User: How does a small helical protein hold a surface that is greasy and positively charged at once? The target is the recombinase RecA from an unclassified Cenarchaeum, perhaps only one domain of it. Its site offers Ile23, Leu104, Met108, Leu118, Met122 and Leu127 for packing, but also Arg82, Lys114, Arg115 and His119, which want polar or charged partners.
The target's sequence: MQLHNIKQILDKFLSQKTTGPDIILCSNPLLKCVFLEKLVHHTNHGVIYLDFDMLYSGYVNSGIFDLPANVLVRRPNLSDWRAEITSIIQTTSAHEYMIIIDSLNGMMTSFGHKRLTLHSIMLMSSLGVNVNTRVIIAAITKKTTDSWKIPGGHTNLPNNMYTLDIADNSAKLTKAT
The starting binder, 78 residues: MKKKEIKALIKFAEDILDELLELAKTAKDDEEFDEKFPKEYEKIVNKYKDDFPDDFLKSLEKYKSFQRMWSDFFKFFK

Structure prediction before any mutation:
């Protein structure tokens, strides 16, 4: 899958300052996974990749993706989650890190509880154990991107919601309004 | 963050998660969860507040505003 202007898209995305999690909405699981693979190769920061969908891990194990040295792939389950949070705090306190949740859908299924999932994400985002730690959430939707509505105006909400689509044989990342 | 503050942060996160896991087992529905959790959250914040830098305490105030927005977003997924 070839991504048009991927370096420019990734540079712009990574240069944005955020105080809350970023959400990437996609209807194509392959496109989502390829985009995240390009993202982790593009950043110089350490990455904690929470692979609830097990698709990224599958591509690494099959040799389709090369695993960069800066990426730690984790697949926590509910019984391990308490220990996983401790490990994340310890890891992100020493250096700048990016946390990827792939995907929100997989996390909700794995935990089996919507409120627990919500507060776990908010805990990671709000703890701010490192002021430069960025939380990026991939979410799969069955609905068109036109069904995603975000209130306008300034609030203390998560800074950015994006749609990830393919057009003209290229991926496009568009900030949702 | 200083080493002492990181230790407090870990214990704070553990206490929050222990309460979340308890409510996930015992709350009847989302409404009961949303009624009970804020009270326990405030108790846990008060337990650790003297161990945290002011910038982090400000970020904890934002936690409450994030909950409503994310709750609406989560209705979109099943």
């Amino acid at each position: 899958m070839q991504l048009h202007n991927i370096k420019q898209i990734l540079d712009k995305f990574l240069s944005q300052k955020t105080t809350g999690p970023d959400i990437i909405l996609c209807s194509n699981p392959l496109l989502k996974c390829v985009f995240l693979e390009k993202l982790v190769h593009h950043t110089n920061h350490g990455v904690i990749y929470l692979d609830f969908d097990m698709l990224y891990s599958g591509y690494v194990n099959s040799g389709i993706f090369d695993l960069p040295a800066n990426v730690l792939v984790r697949r926590p389950n509910l019984s391990d989650w308490r220990a996983e949070i401790t490990s994340i705090i310890q890891t992100t306190s020493a250096h700048e890190y990016m946390i990827i949740i792939d995907s929100l859908n997989g996390m909700m299924t794995s935990f089996g509880h919507k409120r627990l999932t919500l507060h776990s994400i908010m805990l990671m985002s709000s703890l701010g154990v490192n002021v430069n730690t960025r939380v990026i959430i991939a979410a799969i939707t069955k609905k068109t991107t036109d069904s995603w509505k975000i209130p306008g105006g300034h609030t203390n909400l998560p800074n950015n919601m994006y749609t990830l689509d393919i057009a003209d044989n290229s991926a496009k990342l568009t900030k949702a309004t | 963050m200083k080493k002492k503050e990181i230790k407090a942060l870990i214990k704070f996160a553990e206490d929050i998660l222990d309460e979340l896991l308890e409510l996930a087992k015992t709350a009847k529905d989302d409404e009961e969860f949303d009624e009970k959790f804020p009270k326990e959250y405030e108790k846990i914040v008060n337990k650790y507040k003297d161990d945290f830098p002011d910038d982090f305490l400000k970020s904890l105030e934002k936690y409450k505003s994030f909950q409503r927005m994310w709750s609406d977003f989560f209705k979109f997924f099943k």

Expert: The binder needs nonpolar side chains over the greasy parts and acidic or hydrogen-bonding ones near the charges. In the starting model, helix 1 sets Leu9 and Leu17 against the target's helices and pairs Glu14 and Asp18 with Arg82. Helix 2 brings Asp30 and Asp34 to Arg115. Helix 3 supplies a row of aromatics, including Trp70, Phe73 and Phe74. Everything here, structures and effects alike, comes from a structure prediction model; nobody has measured binding.

User: Take Glu14 to Arg on helix 1 together with Phe77 to Met in the C-terminal loop. Glu14 forms a salt bridge with the target's Arg82 and a hydrogen bond to Thr86, while Phe77 packs against Leu104, Asn105, Met108 and Ala139. What happens?

Expert: The predicted effect is close to nil, so the starting design stays the reference. Arg14 now puts like charge near Arg82, though it keeps a hydrogen bond to Thr86, and Met77 makes only light contact around Leu104 and Ala139. Both changes look unfavorable on paper, and the contacts don't explain why the prediction holds steady.

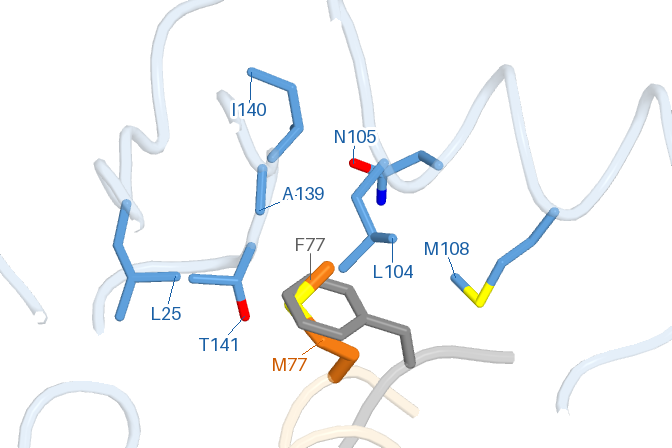
Phe77 to Met in the binder, with the old side chain in gray, the new one in orange and target residues including Leu104, Asn105, Met108 and Ala139 in blue. The close-ups each come from a single predicted structure, whose polar contacts are dashed; the text follows the consensus of the predictions, so the two can differ.

User: Next, Trp70 to Tyr alone. This helix 3 residue lies against the target's Pro21, Ile23, Leu118, Met122, Ile137 and Pro158.

Expert: This variant comes out level with the reference, which is kept. Tyr70 gives up Leu118 and Ile137 but still packs on the other four, and its side chain hydrogen-bonds to the backbone of Pro21. That new bond may offset the smaller ring's lost packing.

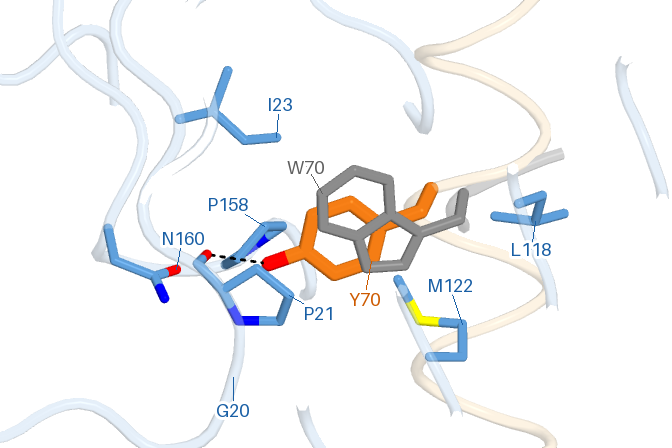
Trp70 to Tyr in the binder, beside the target's Pro21, Ile23, Leu118, Met122 and Pro158.

User: What about Leu17 to Phe on helix 1, where Leu17 packs on the target's Trp81, Arg82 and Ile85?

Expert: No real change is predicted, and the reference stands. Phe17 keeps all three contacts and adds Leu78 and Leu116. A bulkier nonpolar side chain evidently fits here, but its extra reach brings no predicted gain.

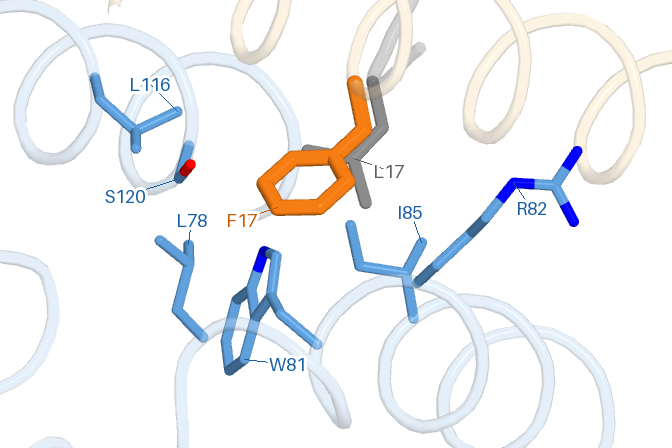
Leu17 to Phe in the binder, near the target's Leu78, Trp81, Arg82, Ile85 and Leu116.

User: Now a double variant: Leu20 to Arg on helix 1 and Phe37 to Leu on helix 2. Both old residues rest on the target's His119.

Expert: It is expected to be a weaker binder, so neither mutation is carried forward. Arg20 and Leu37 both still touch His119, so the contact list alone doesn't account for the loss. One plausible cause is the positive charge placed where a nonpolar side chain had been, but the smaller side chain at 37 could also contribute.

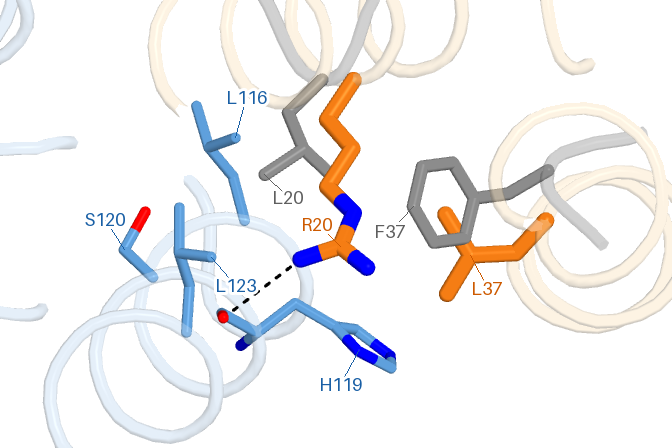
Leu20 to Arg and Phe37 to Leu in the binder, around the target's Leu116, His119, Ser120 and Leu123.

User: Try Leu17 to Phe again, this time with Phe66 to Leu. Leu17 has the contacts already described; Phe66, on helix 3, only grazes the target's Thr19 and Met122.

Expert: The prediction puts it on a par with the reference, which is unchanged. Phe17 again reaches Leu78 and Leu116, though here without Ile85, and Leu66 keeps a light touch on Met122. Since Phe66 contributes little contact in the reference, trimming it may simply cost little.

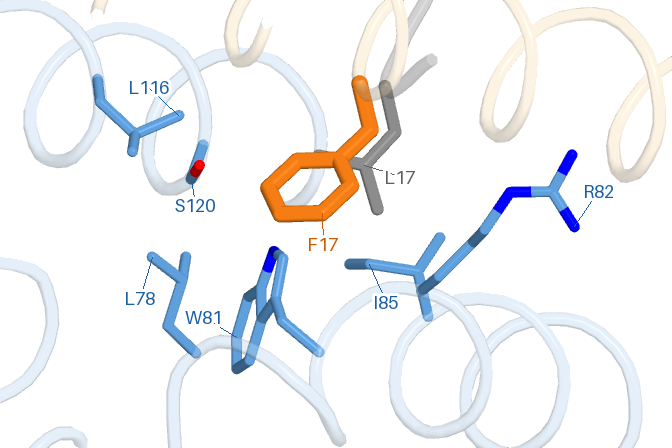
Leu17 to Phe in the binder, near the target's Leu78, Trp81, Arg82, Ile85 and Leu116.

User: Consider Met69 to Ile with Trp70 to Phe, neighbors on helix 3. Met69 packs on the target's Leu157 and Pro158, and Trp70 on the greasy group around Ile23 and Met122.

Expert: Binding is predicted to be about as strong as before, and the reference remains. Ile69 keeps both contacts and adds Asn156; Phe70 loses only Ile137. Both replacements are nonpolar, which probably explains how well the packing survives.

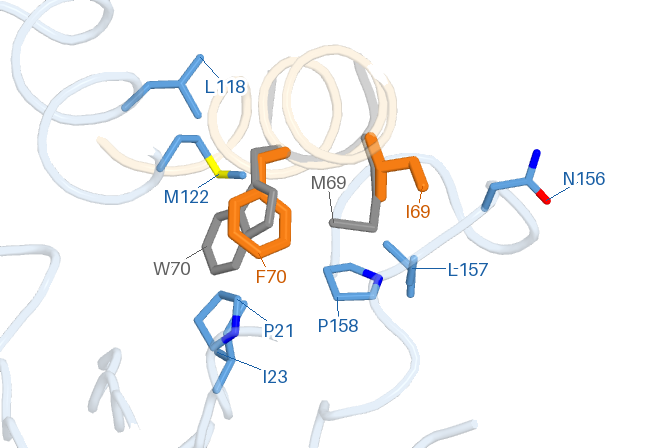
Met69 to Ile and Trp70 to Phe in the binder, with the target's Pro21, Ile23, Leu118, Met122, Leu157 and Pro158.

User: Asp30 to Lys on helix 2, combined with Phe73 to Met on helix 3? Asp30 forms a salt bridge with the target's Arg115, and Phe73 packs on Ile23, Leu25, Leu104 and Met161.

Expert: There is no clear shift in the prediction, and the reference carries on. Lys30 loses the salt bridge and hardly contacts Arg115, as expected between like charges, while Met73 holds only Ile23 and Met161. Asp34 also pairs with Arg115 in the reference, which may make Asp30 less critical.

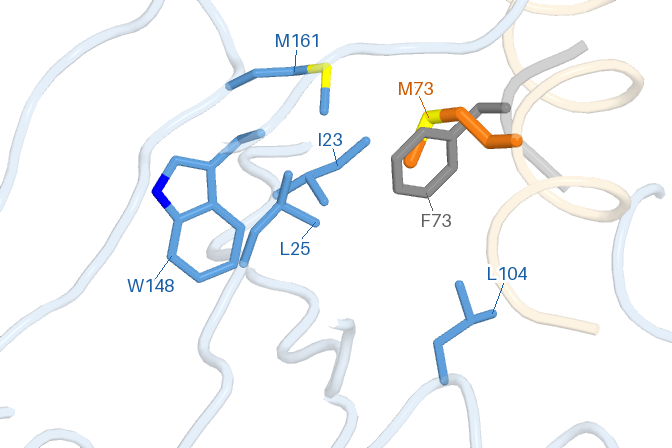
Phe73 to Met in the binder, beside the target's Ile23, Leu25, Leu104 and Met161.

User: Then Phe33 to Leu on helix 2 with Phe77 to Asn in the loop. Phe33 packs on the target's His113, Arg115 and His119; Phe77 sits against Leu104, Asn105, Met108 and Ala139.

Expert: This pair is predicted to impair binding, and the reference is kept. Leu33 retains only Arg115, and Asn77 has no lasting contact with the target. Loss of aromatic packing is a reasonable explanation, but the two mutations cannot be separated.

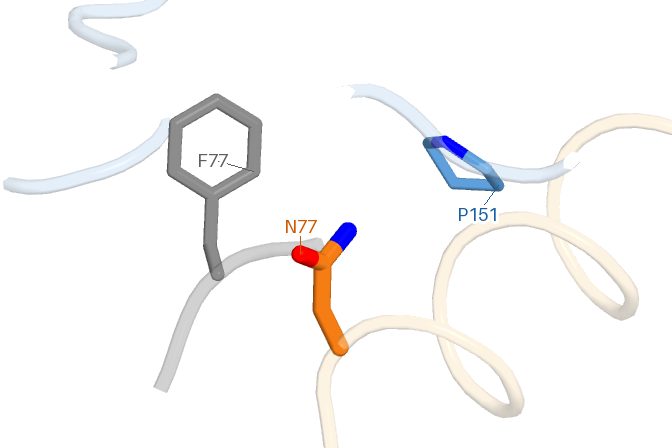
Phe77 to Asn, with the old binder laid onto the new pose and the target's Pro151 shown.

User: Leu17 to Gly together with Phe74 to Tyr. Leu17 packs on the target's Trp81, Arg82 and Ile85, while Phe74, on helix 3, packs on Leu104, Met108, Lys114, Thr117 and Leu118.

Expert: A large predicted loss, so the reference stays. Gly17 has no side chain to offer and makes no steady contact; Tyr74 keeps only Met108 and Lys114. The missing bulk at 17 and the polar hydroxyl at 74 are both candidates, and this variant can't tell them apart.

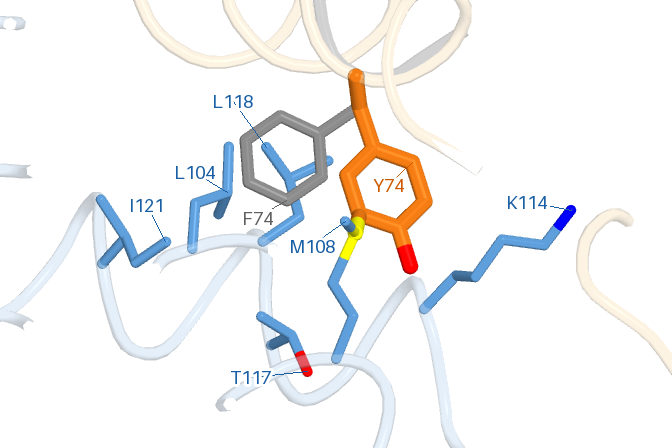
Phe74 to Tyr in the binder, with the target's Leu104, Met108, Lys114, Thr117, Leu118 and Ile121.

User: Leu20 to Arg returns, now paired with Phe66 to His. Leu20 rests on the target's His119, and Phe66 lightly on Thr19 and Met122.

Expert: The variant falls far behind in the prediction, leaving the reference in place. Arg20 still packs on His119, but His66 has no steady contact. Arg20 has now appeared in two weakened variants with different partners, which makes its charge a stronger suspect without proving the case.

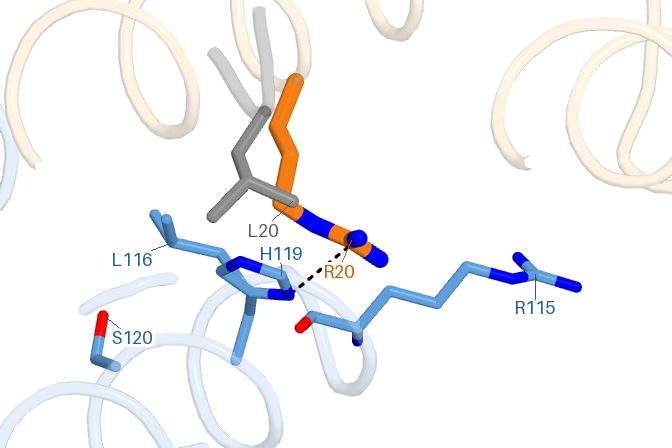
Leu20 to Arg in the binder, near the target's Arg115, Leu116, His119 and Ser120.

User: And Phe66 to Tyr by itself, from the same light contact with Thr19 and Met122?

Expert: Its predicted effect is neutral, and the reference doesn't move. Tyr66 now makes slight contact with Asn159 instead. One weak contact replaces another, in keeping with a flat result.

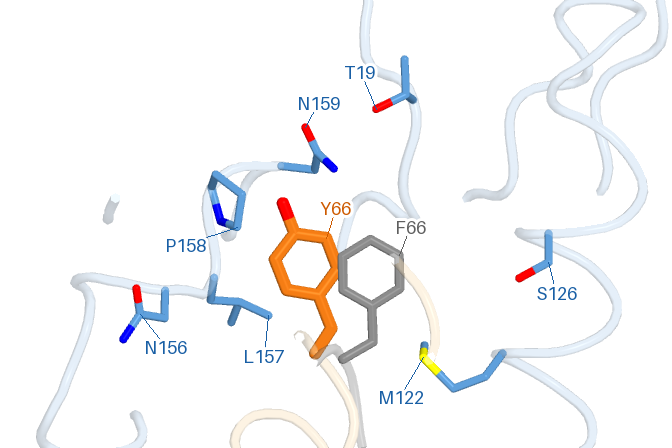
Phe66 to Tyr in the binder, among the target's Thr19, Met122, Ser126, Pro158 and Asn159.

User: Met69 to Ile on its own, starting from packing on the target's Leu157 and Pro158?

Expert: The two are predicted to bind equally well, so the reference is retained. Ile69 keeps Leu157 and Pro158 and adds Asn156. Swapping one nonpolar side chain for another of similar size seems to matter little here.

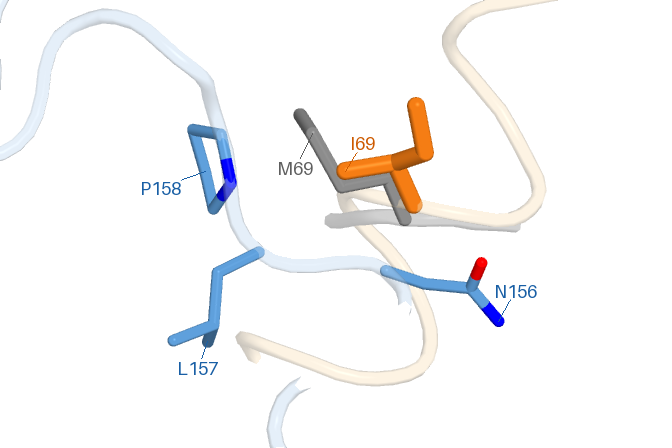
Met69 to Ile in the binder, beside the target's Asn156, Leu157 and Pro158.

User: Trp70 to Tyr again, joined by Phe76 to Tyr near the end of helix 3. Trp70 packs on the Ile23 and Met122 group, while Phe76 barely reaches the target's Thr141.

Expert: The pair is predicted to improve binding, and it becomes the new reference. Tyr70 again hydrogen-bonds to the backbone of Pro21, and Tyr76 packs on Pro151 and Gly152. Because Trp70 to Tyr alone is neutral, the gain points to Tyr76 or to the two acting together.

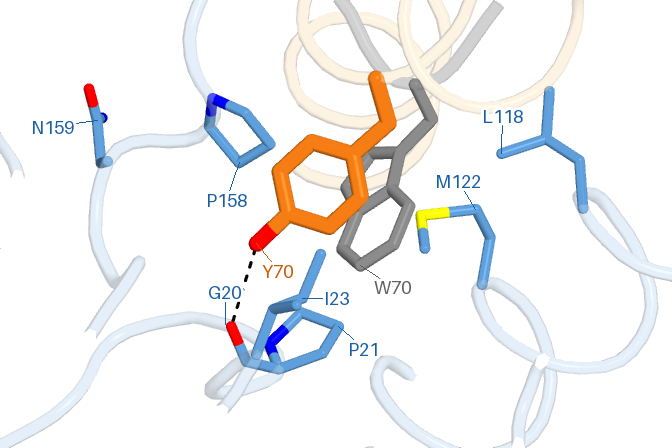
Trp70 to Tyr in the binder, with the target's Pro21, Ile23, Leu118, Met122 and Pro158.

User: With Tyr70 and Tyr76 in place, take Ala13 to Phe and Ile16 to Tyr on helix 1. Both old residues pack on the target's Leu123.

Expert: The predicted effect is strongly negative, and the reference is unchanged. Yet the new contacts are plentiful: Phe13 packs on Ile85, Ile89, Leu123 and Leu127, and Tyr16 on Leu123 and His119, with a hydrogen bond to the latter. Two larger side chains may be hard to accommodate together, though the contacts themselves don't show why.

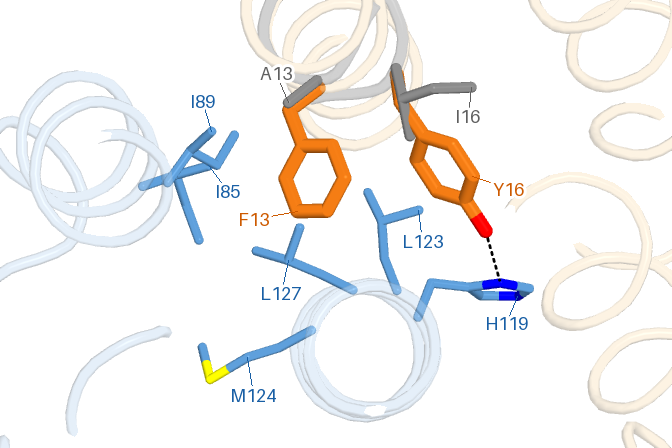
Ala13 to Phe and Ile16 to Tyr in the binder, near the target's Ile85, Ile89, His119, Leu123 and Leu127.

User: Ile10 to Ser, also on helix 1? Ile10 packs on the target's Thr86, Ile89 and Gln90.

Expert: This single mutation comes out ahead in the prediction and joins the reference. Ser10 gives up Thr86 and Ile89 but packs on Gln90 and hydrogen-bonds to it. A small polar side chain probably suits polar Gln90 better than a greasy one does.

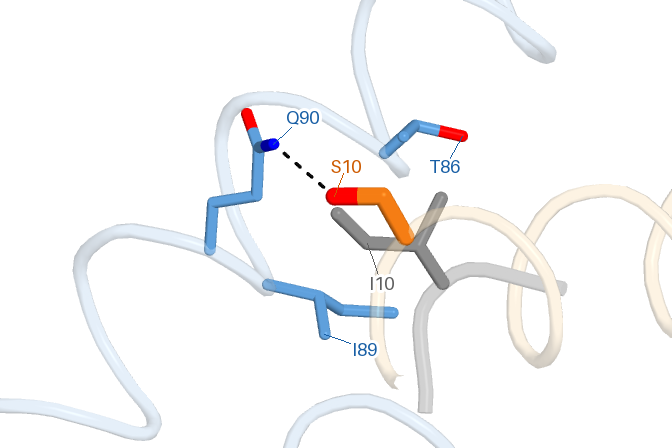
Ile10 to Ser in the binder, beside the target's Thr86, Ile89 and Gln90.

User: From that reference, Met69 to Ile with Tyr76 to Lys. Met69 now only brushes the target's Asn156, Pro158 and Asn159, and Tyr76 packs on Pro151 and Gly152.

Expert: Nothing much changes in the prediction, so Met69 and Tyr76 stay. Ile69 packs on Pro158, and Lys76 still covers Pro151 and Gly152. Lysine's long chain may replace the ring's contact, so an aromatic doesn't appear essential at 76.

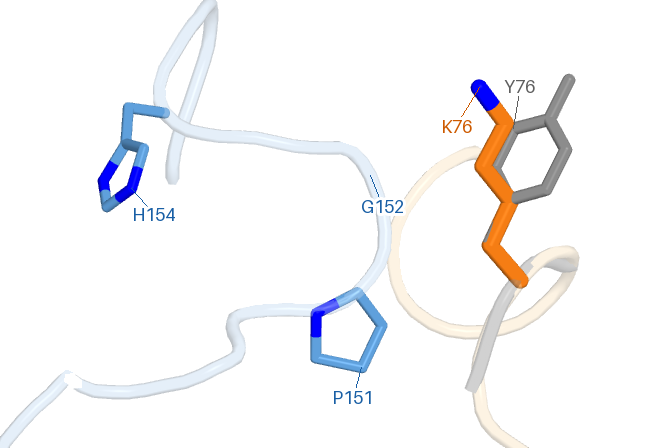
Tyr76 to Lys in the binder, near the target's Pro151, Gly152 and His154.

User: Gln67 to Ile and Met69 to Ile, both on helix 3? Gln67 packs on the target's His119, and Met69 has the light contacts just mentioned.

Expert: A predicted gain, and both mutations are carried forward. Ile67 keeps His119 and adds Leu118 and Met122, while Ile69 packs on Pro158. Nonpolar Ile67 matches those greasy neighbors well. Met69 to Ile is neutral alone in the earlier background, so Ile67 is the likelier source, though a joint effect remains possible.

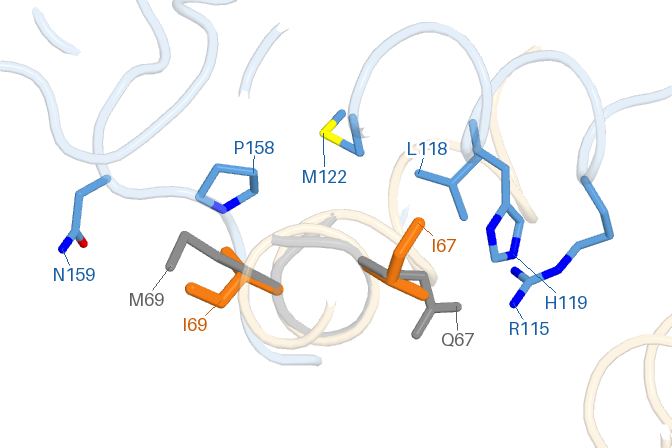
Gln67 to Ile and Met69 to Ile in the binder, with the target's Leu118, His119, Met122 and Pro158.

User: Phe73 to Tyr, then, against this newest reference. Phe73 packs on the target's Ile23, Leu25, Pro151 and Met161.

Expert: The variant neither gains nor loses appreciably, so Phe73 remains. Tyr73 gives up Leu25 but picks up Leu104 and Ile150. The aromatic ring is preserved, which may be why the added hydroxyl costs little.

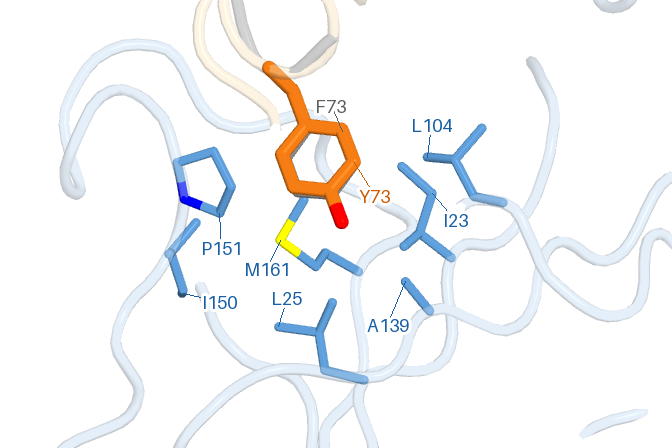
Phe73 to Tyr in the binder, among the target's Ile23, Leu25, Leu104, Ile150, Pro151 and Met161.

User: Which design stands at the end, and what does this target want from a binder?

Expert: The best design carries Ser10, Ile67, Ile69, Tyr70 and Tyr76, and is predicted to be a far stronger binder than the starting one.
Its sequence: MKKKEIKALSKFAEDILDELLELAKTAKDDEEFDEKFPKEYEKIVNKYKDDFPDDFLKSLEKYKSFIRIYSDFFKYFK

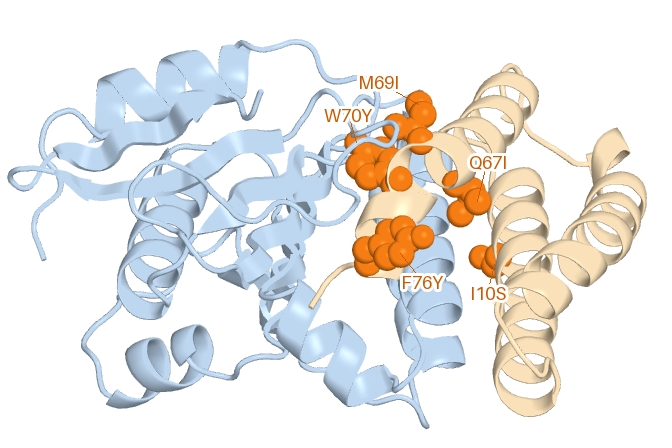
The whole complex, target in pale blue and binder in pale orange, with the side chains that differ from the start as orange spheres.

Expert: The predictions favor a nonpolar face on helix 3. Position 67 does well with Ile against Leu118 and Met122, and 70 accepts Trp, Phe or Tyr, with Tyr adding a bond to Pro21's backbone. At 73, Phe and Tyr serve equally, and Met is tolerated in a pair. Position 76 should cover Pro151 and Gly152, by Tyr or perhaps Lys. Phe74 and Phe77 fill the pocket around Leu104 and Met108; Tyr74 and Asn77 occur only in weakened pairs, so doubt remains about each.

On helix 1, the clearest single lesson is Ser10, a small polar partner for Gln90. Position 17 takes Leu or Phe, while Gly is suspect. Leu20 is best left nonpolar, since Arg accompanies a loss both times. Ala13 and Ile16 are safer than Phe and Tyr together. The acids at 14, 18, 30 and 34 suit Arg82 and Arg115, yet reversing 14 or 30 within a pair brings no predicted penalty, so those two salt bridges look helpful rather than decisive.

The broader lesson is to match greasy with greasy and polar with polar, and not to judge by contact counts alone: the crowded Phe13 and Tyr16 variant gains contacts and is still predicted to bind much more weakly.